Amino acid replacements in a minibinder against SoxS

The target was the regulatory protein SoxS from Hafniaceae, possibly a single domain of it.

Target sequence: MKREKCVIQSFPAVIDWINENIHQGINAADVIRISGYSRSYFLREFQLHHGVSVSSFIKTTRLKASAQKLISTELKIFEVAQEMGFPSQSTFCQIFKGYFNMSPTEFRYRSMRPTML

Starting minibinder sequence: LKEQKKGLREWQDALLVGTQGRVPPGSVERKDLEAKMQEIEDSVGPPALMLKAKQQVINAVMDAFLAAQAKYEAATGITDDDIEDAKAAANNN

In silico complex, binder last:
């Protein structure tokens, strides 16, 4: 039986899988599905192993990857939202502002600010 | 050179202000974040490493968000997964 990658064998490996697949718009249901565990068992065990809910971890991981892309590329904001699997630019901006209290555009500008001249 | 370090510090300060709602002043998570930001600032050398330093700052901020979220979930017993479960239960047949 050939699969692209063996299903997650342990909860530490779930972190690696999330990081590797974040650009594909994954959610908690996707992670639970590949784990091979029931929803309630997975959610309980993930939190015990990692100290935070899997939904919170996925959300934060996607936001981190988005912020990295904002400072390391010249992609337009809607392209970043699309490549990171947000359903829309509006949703991306809303979530981003909720965490950073600034728009993605402002975040990028401040990260690249020239001298005060 | 020196102006690039000033830019990094200003960006770090803007992030500390912007994130204080989730990583409040005086929290362990905030102290940890500030310490990591100082280490990154101290390690910045050639201009070619400035992007890496900024990437490390983002990682530190996101780690602080997770630590603050874990603390909130431990203290309240409420998780984002619990919200997802409540939505599923409300959709019973």
């Amino acid at each position: 039986m050939k699969r692209e990658k063996c299903v997650i064998q342990s909860f530490p490996a779930v972190i690696d899988w999330i990081n590797e697949n974040i650009h594909q718009g994954i959610n908690a249901a996707d992670v639970i599905r590949i784990s091979g565990y029931s929803r309630s068992y997975f959610l309980r065990e993930f939190q015990l192993h990692h100290g935070v809910s899997v939904s919170s971890f996925i959300k934060t991981t996607r936001l981190k990857a988005s912020a990295q892309k904002l400072i390391s590329t010249e992609l337009k904001i809607f392209e970043v939202a699309q490549e990171m699997g947000f359903p829309s630019q509006s949703t991306f901006c809303q979530i981003f502002k909720g965490y950073f209290n600034m728009s993605p555009t402002e975040f990028r500008y401040r990260s690249m600010r020239p001298t005060m001249l | 050179l020196k102006e690039q370090k000033k830019g990094l510090r200003e960006w770090q300060d803007a992030l500390l202000v912007g994130t204080q709602g989730r990583v409040p002043p005086g929290s362990v998570e905030r102290k940890d974040l500030e310490a990591k930001m100082q280490e990154i600032e101290d390690s910045v050398g050639p201009p070619a490493l400035m992007l890496k330093a900024k990437q490390q700052v983002i990682n530190a901020v996101m780690d602080a968000f997770l630590a603050a979220q874990a603390k909130y979930e431990a203290a309240t017993g409420i998780t984002d997964d619990d919200i997802e479960d409540a939505k599923a239960a409300a959709n019973n047949n």

All structures and binding outcomes here were predicted by computer, and none was measured.

Trial 1 combined p.Arg22Asn and p.Leu66Asp, and the variant was predicted to bind more weakly than the starting design. Asn22 kept a hydrogen bond to the backbone of target Gly98 but lost contact with Tyr99. Leu66 had rested against target Val52, Phe57 and Thr60, whereas Asp66 only hydrogen-bonded to Thr60. A charge probably suited this largely nonpolar patch poorly, though the replacements were not tested separately.

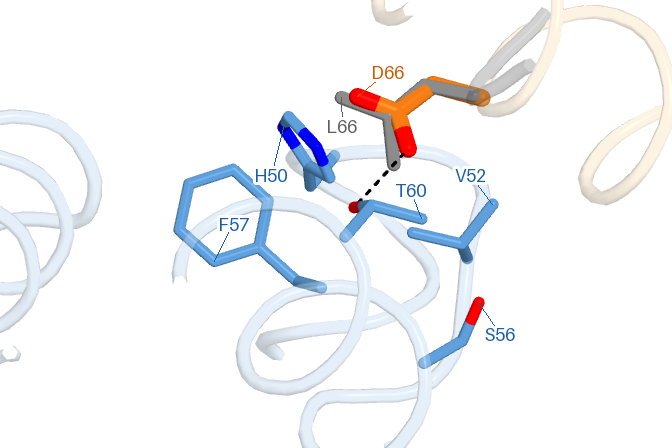
The p.Leu66Asp site with target Val52, Phe57 and Thr60, showing the old side chain in gray, the new one in orange and target residues in blue. Only one of the repeated predictions is pictured each time, with dashes for its possible hydrogen bonds; a bond that most other predictions lack is treated as absent in the text.

Trial 2 paired p.Met62Val with p.Glu84Ser and left predicted binding about the same. Met62 had reached target Thr60, Leu63, Lys64 and Phe100, while the shorter valine met only Thr60 and Lys64. Binder Phe65 picked up Leu63, perhaps compensating. Position 84 merely grazed the target in either form.

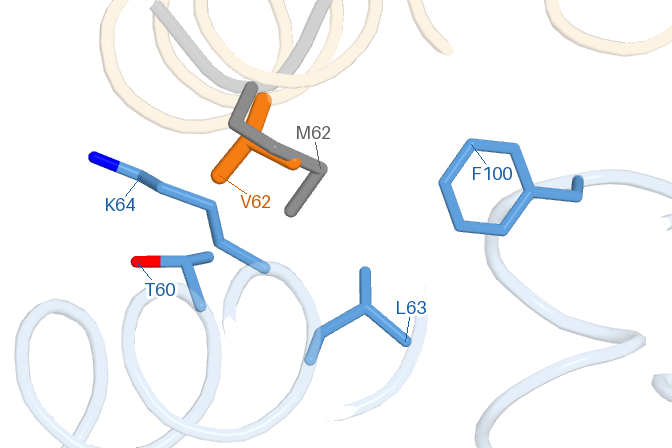
The p.Met62Val site with target Thr60, Leu63, Lys64 and Phe100.

Trial 3 introduced p.Arg22Lys and p.Asp85Lys, with no clear predicted change. Lys22 stayed against target Tyr99 without bonding to Gly98, and the charge reversal at 85 removed a salt bridge to target Arg39. Neither polar link appeared essential.

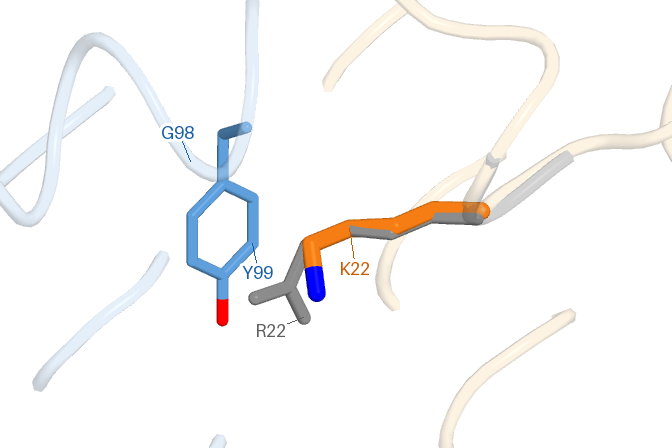
The p.Arg22Lys site with target Gly98 and Tyr99.

In trial 4, p.Thr79Gln with p.Asp80Gln was predicted to bind about as well as the starting design. Gln79 still leaned on target Ser53, but Gln80 gave up the aspartate's hydrogen bond to target Ser56 and salt bridge to Lys59. New contacts, from binder Ala70 to target Gly51 and binder Glu84 to target Lys59, may have offset this.

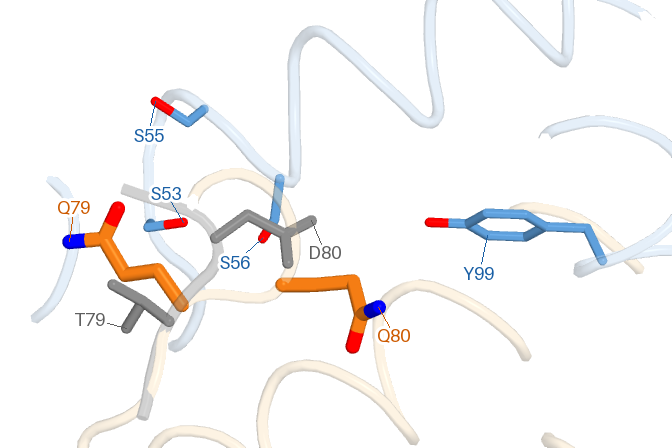
The p.Thr79Gln and p.Asp80Gln sites with target Ser53, Ser55 and Ser56, the old binder laid onto the new pose.

Trial 5 tested p.Leu51Phe alone, and predicted binding held steady. The ring lay against target Ile71 and Ser72 just as leucine had, so its extra bulk found no new partner.

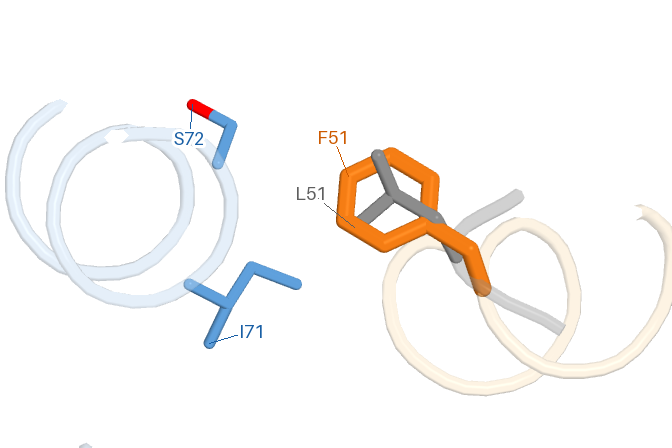
The p.Leu51Phe site with target Ile71 and Ser72.

Trial 6 tested p.Gln12Met and gave a predicted gain, making this variant the current lead. Neither side chain at this position in the binder's first helix engaged the target consistently, so the contacts did not explain the result.

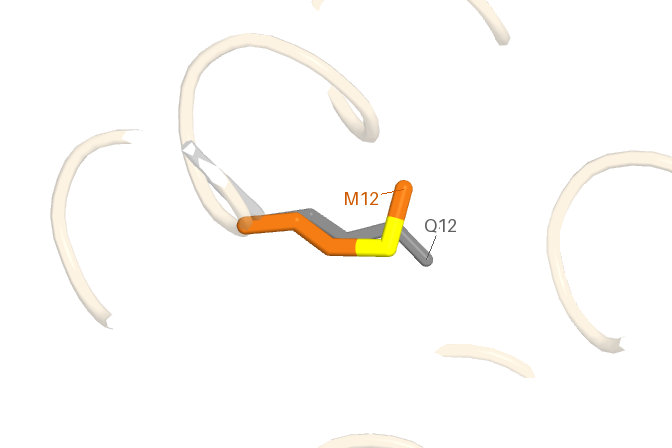
The p.Gln12Met site, with no target residue close enough to be drawn.

Trial 7 added p.Gly7Tyr and p.Arg22His to the current lead, with a neutral predicted result. Tyr7 settled against target Pro114, which glycine had only brushed. His22 retained target Tyr99 but not the bond to Gly98. The replacements were not kept.

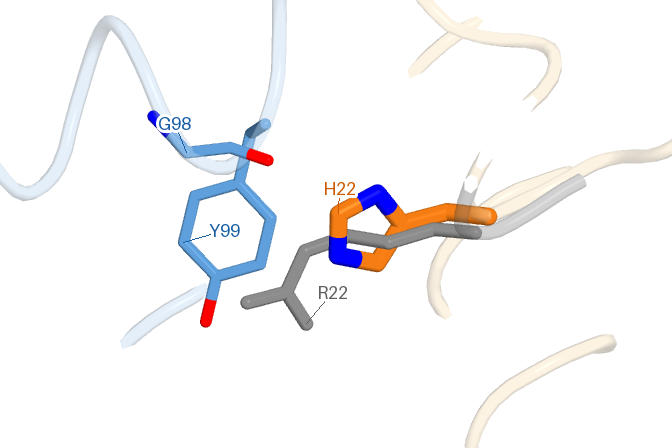
The p.Arg22His site with target Gly98 and Tyr99.

Trial 8 combined p.Lys54Leu and p.Met62Gln and produced a large predicted loss. The binder could no longer be placed reliably, so its new contacts were unknown. Leucine's side chain could not repeat the hydrogen bond from Lys54 to the backbone of target Ser111, and glutamine would put a polar amide beside target Leu63 and Phe100. Either could have been responsible.

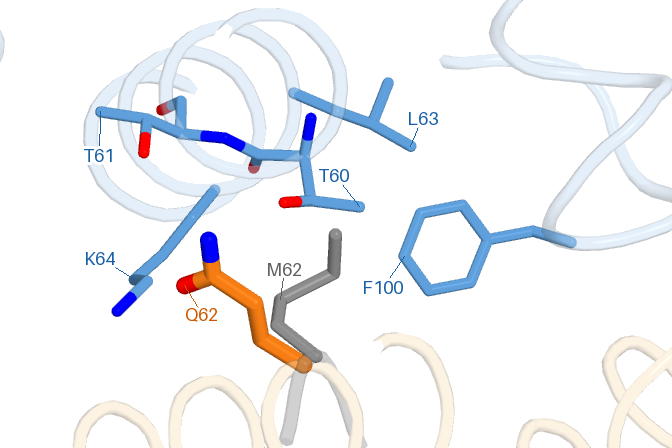
The p.Met62Gln site with target Thr60, Leu63, Lys64 and Phe100, the variant laid onto the earlier design's pose.

In trial 9, the variant carrying p.Trp11Thr and p.Asn59Gln was predicted to bind far more weakly, and its position on the target was uncertain. Trp11 had covered target Phe107, Arg110 and Ser111, a surface probably too broad for threonine. Lengthening Asn59 might also have disturbed its hydrogen bond to target Gln68.

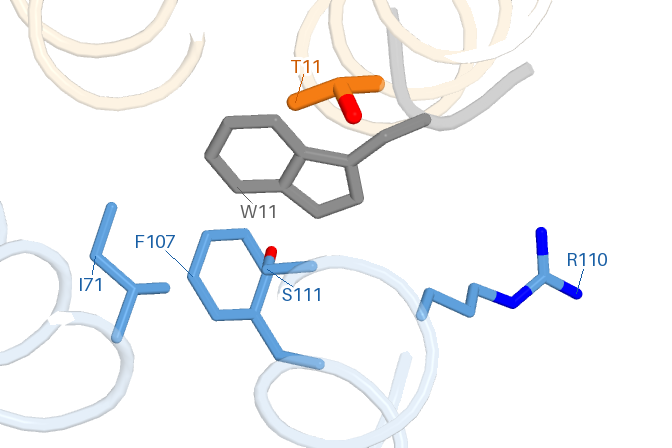
The p.Trp11Thr site with target Phe107, Arg110 and Ser111.

Trial 10 brought together p.Trp11Phe and p.Met62Phe, and the variant was predicted to bind more tightly. Phe11 preserved the contacts with target Phe107, Arg110 and Ser111, and Phe62 those with Thr60, Leu63, Lys64 and Phe100. Binder Val61 now also reached target Phe100. The rings plausibly fitted these partly aromatic surfaces more snugly, although neither could be credited alone. Both joined Met12 in the current lead.

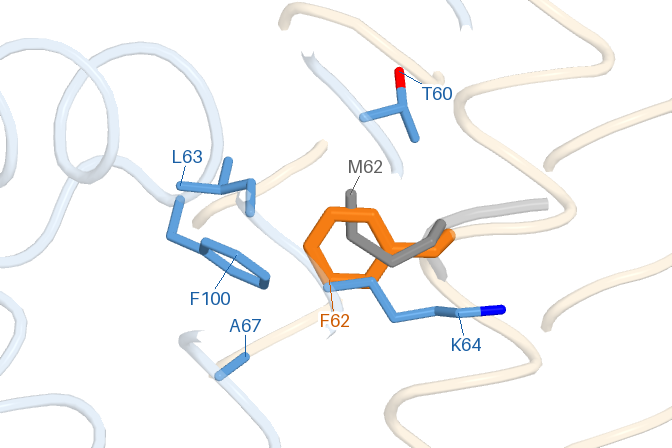
The p.Met62Phe site with target Thr60, Leu63, Lys64 and Phe100.

Trial 11 paired p.Gly18Asn with p.Lys54Ser, and a large predicted loss followed, with no dependable binding arrangement. Gly18 had sat just off target Tyr99, Phe100 and Asn101, where a side chain might crowd the interface. Serine was probably too short to reach target Ser111 as lysine had. This second loss involving Lys54 suggested that it mattered, without proving it.

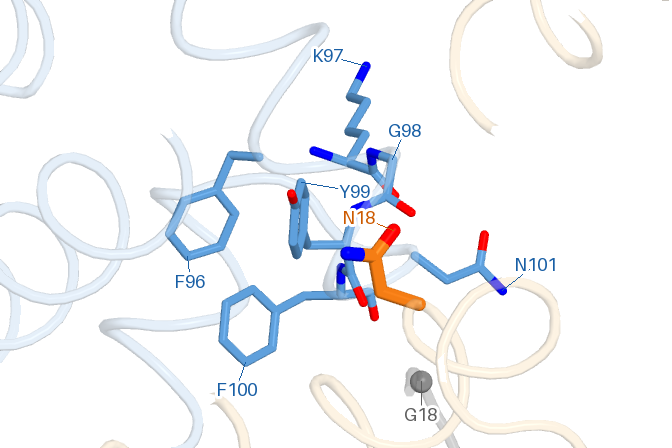
The p.Gly18Asn site with target Tyr99, Phe100 and Asn101, the variant laid onto the earlier design's pose.

Trial 12 introduced p.Glu10Tyr and p.Leu15His, and predicted binding became much weaker. Tyr10 made fuller contact with target Thr115, and His15 kept leucine's partners, target Phe100 and Phe107. However, binder Phe11 came away from target Phe107 and Arg110. A polar ring at 15 may have unsettled this hydrophobic cluster, though Tyr10 could also have shifted the helix.

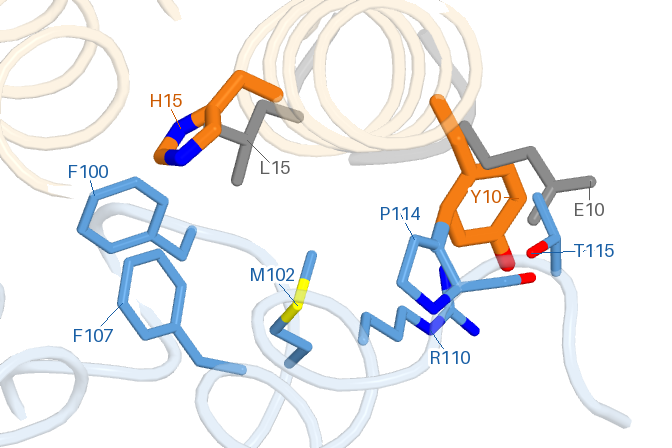
The p.Glu10Tyr and p.Leu15His sites with target Phe100, Phe107 and Thr115.

In trial 13, p.Glu3Leu and p.Leu49Asp together yielded a predicted gain and entered the current lead. Glu3 had only skimmed target Pro114, whereas Leu3 hydrogen-bonded through its backbone to Thr115. Position 49, in a loop, had no lasting target contact either way. Binder Leu51 regained target Ser72, and binder Ala70 met target Gly51. With the new bond coming from the backbone, any benefit from the side chains was probably indirect.

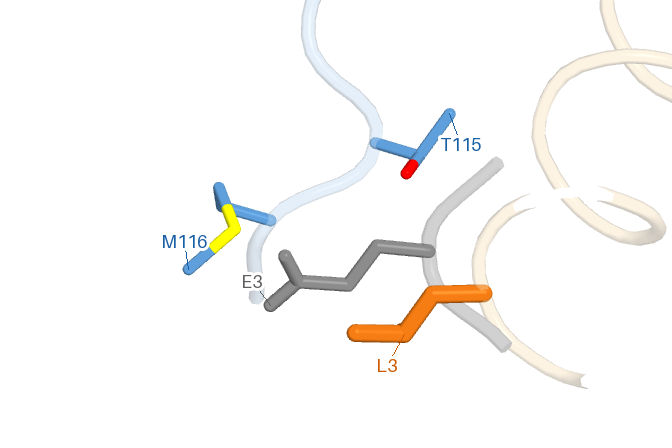
The p.Glu3Leu site with target Thr115 and Met116.

Trial 14 combined p.Ala70Gln and p.Glu84Leu, leaving predicted binding essentially unchanged. Gln70 touched target Gly51 as alanine had, and Leu84 remained at the fringe, near target Ala28 and Ser55. Neither added a substantial contact.

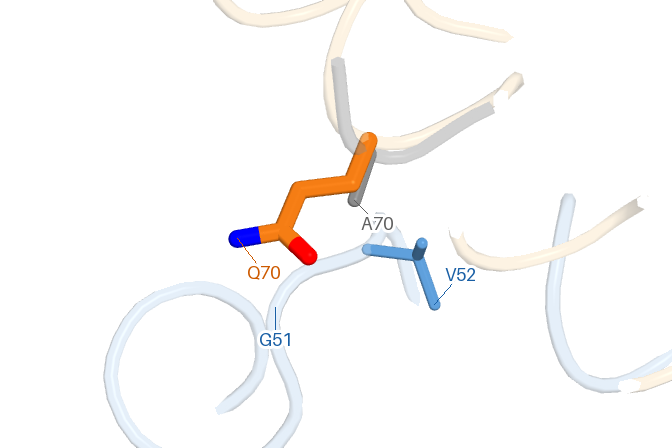
The p.Ala70Gln site with target Gly51 and Val52.

Trial 15 tested p.Phe62Trp with p.Asp85Ser, a variant predicted to bind more weakly. Trp62 gained a hydrogen bond to the backbone of target Thr60 but lost Leu63 and Phe100, suggesting that the larger ring fitted poorly. Ser85 exchanged the salt bridge with target Arg39 for a hydrogen bond. Since trial 3 had tolerated losing that bridge, tryptophan was the likelier cause.

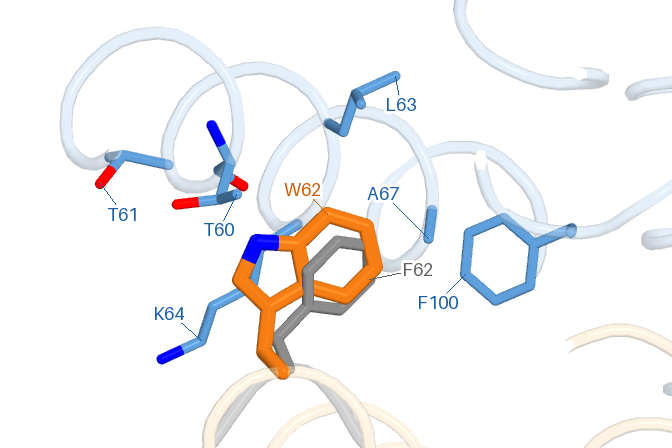
The p.Phe62Trp site with target Thr60, Leu63, Lys64 and Phe100.

Trial 16 made the single replacement p.Phe62Pro, at a large predicted loss. Proline kept target Lys64 and Phe100 but not Thr60 or Leu63, and binder Thr19 and Phe65 both parted from target Phe100. Valine had been tolerated here, so small size alone seemed an unlikely explanation. Proline lacks a backbone amide hydrogen and probably distorted the binder's third helix.

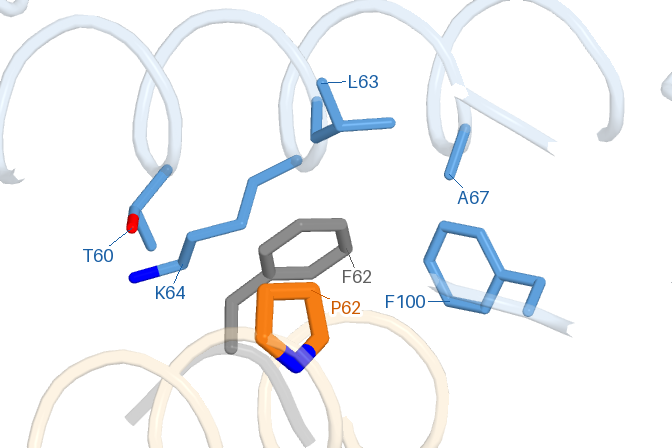
The p.Phe62Pro site with target Thr60, Leu63, Lys64 and Phe100.

Trial 17 tested p.Arg22Leu, and predicted binding stayed level. Like lysine and histidine, leucine lay against target Tyr99 without bonding to Gly98. This lone replacement indicated that both the charge and the hydrogen bond were dispensable.

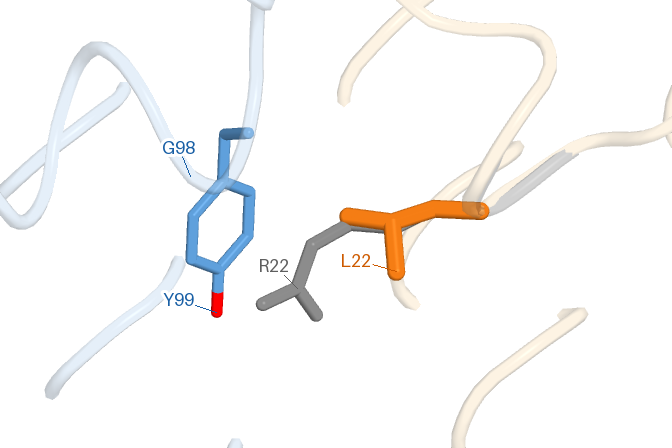
The p.Arg22Leu site with target Gly98 and Tyr99.

Trial 18 paired p.Phe11His with p.Asp80Met and resulted in a predicted loss. His11 held on to target Ser111 but lost Phe107 and Arg110. Met80 stayed against target Ser55 and Ser56, without the hydrogen bond to Ser56 or the salt bridge to Lys59. Those bonds had been expendable in trial 4, which pointed tentatively to the smaller, more polar ring at 11.

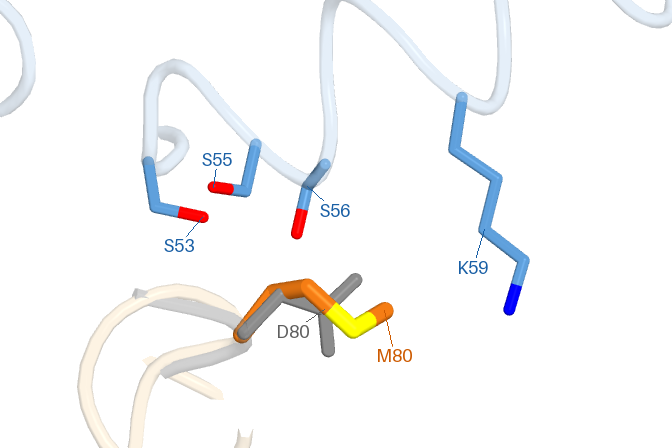
The p.Asp80Met site with target Ser55, Ser56 and Lys59.

The best design was that of trial 13, carrying p.Glu3Leu, p.Trp11Phe, p.Gln12Met, p.Leu49Asp and p.Met62Phe. It was predicted to bind far more tightly than the starting design, with a confidently modelled interface.

Final minibinder sequence: LKLQKKGLREFMDALLVGTQGRVPPGSVERKDLEAKMQEIEDSVGPPADMLKAKQQVINAVFDAFLAAQAKYEAATGITDDDIEDAKAAANNN

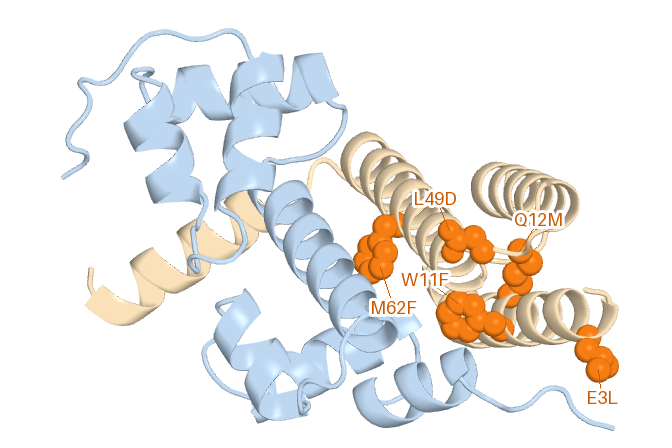
The whole final complex, with the target in pale blue, the binder in pale orange and side chains that differ from the start as orange spheres.

Overall, the predictions favored nonpolar coverage of the target surface around Leu63, Phe100 and Phe107. On the binder, that meant phenylalanine or tryptophan at 11, leucine at 15 and a helix-compatible hydrophobic residue at 62, where phenylalanine featured in the best design. They also favored keeping Leu66 against target Val52 and Phe57, Lys54 at target Ser111, and glycine at 18, although this evidence came from paired replacements.

Binder Ile58 and Phe65 extended the nonpolar surface, while Glu73 and Asp81 hydrogen-bonded to the target's serine-rich stretch from Ser53 to Ser56. None of these was varied, so their importance remained untested. Binder positions 22, 51, 70, 79, 80, 84 and 85 each accepted substitution with little predicted effect.

The clearest thing to avoid was proline at binder position 62. The predictions also leaned against tryptophan there, and against polar or charged side chains at 11, 15, 62 and 66, where the target offered a largely hydrophobic surface.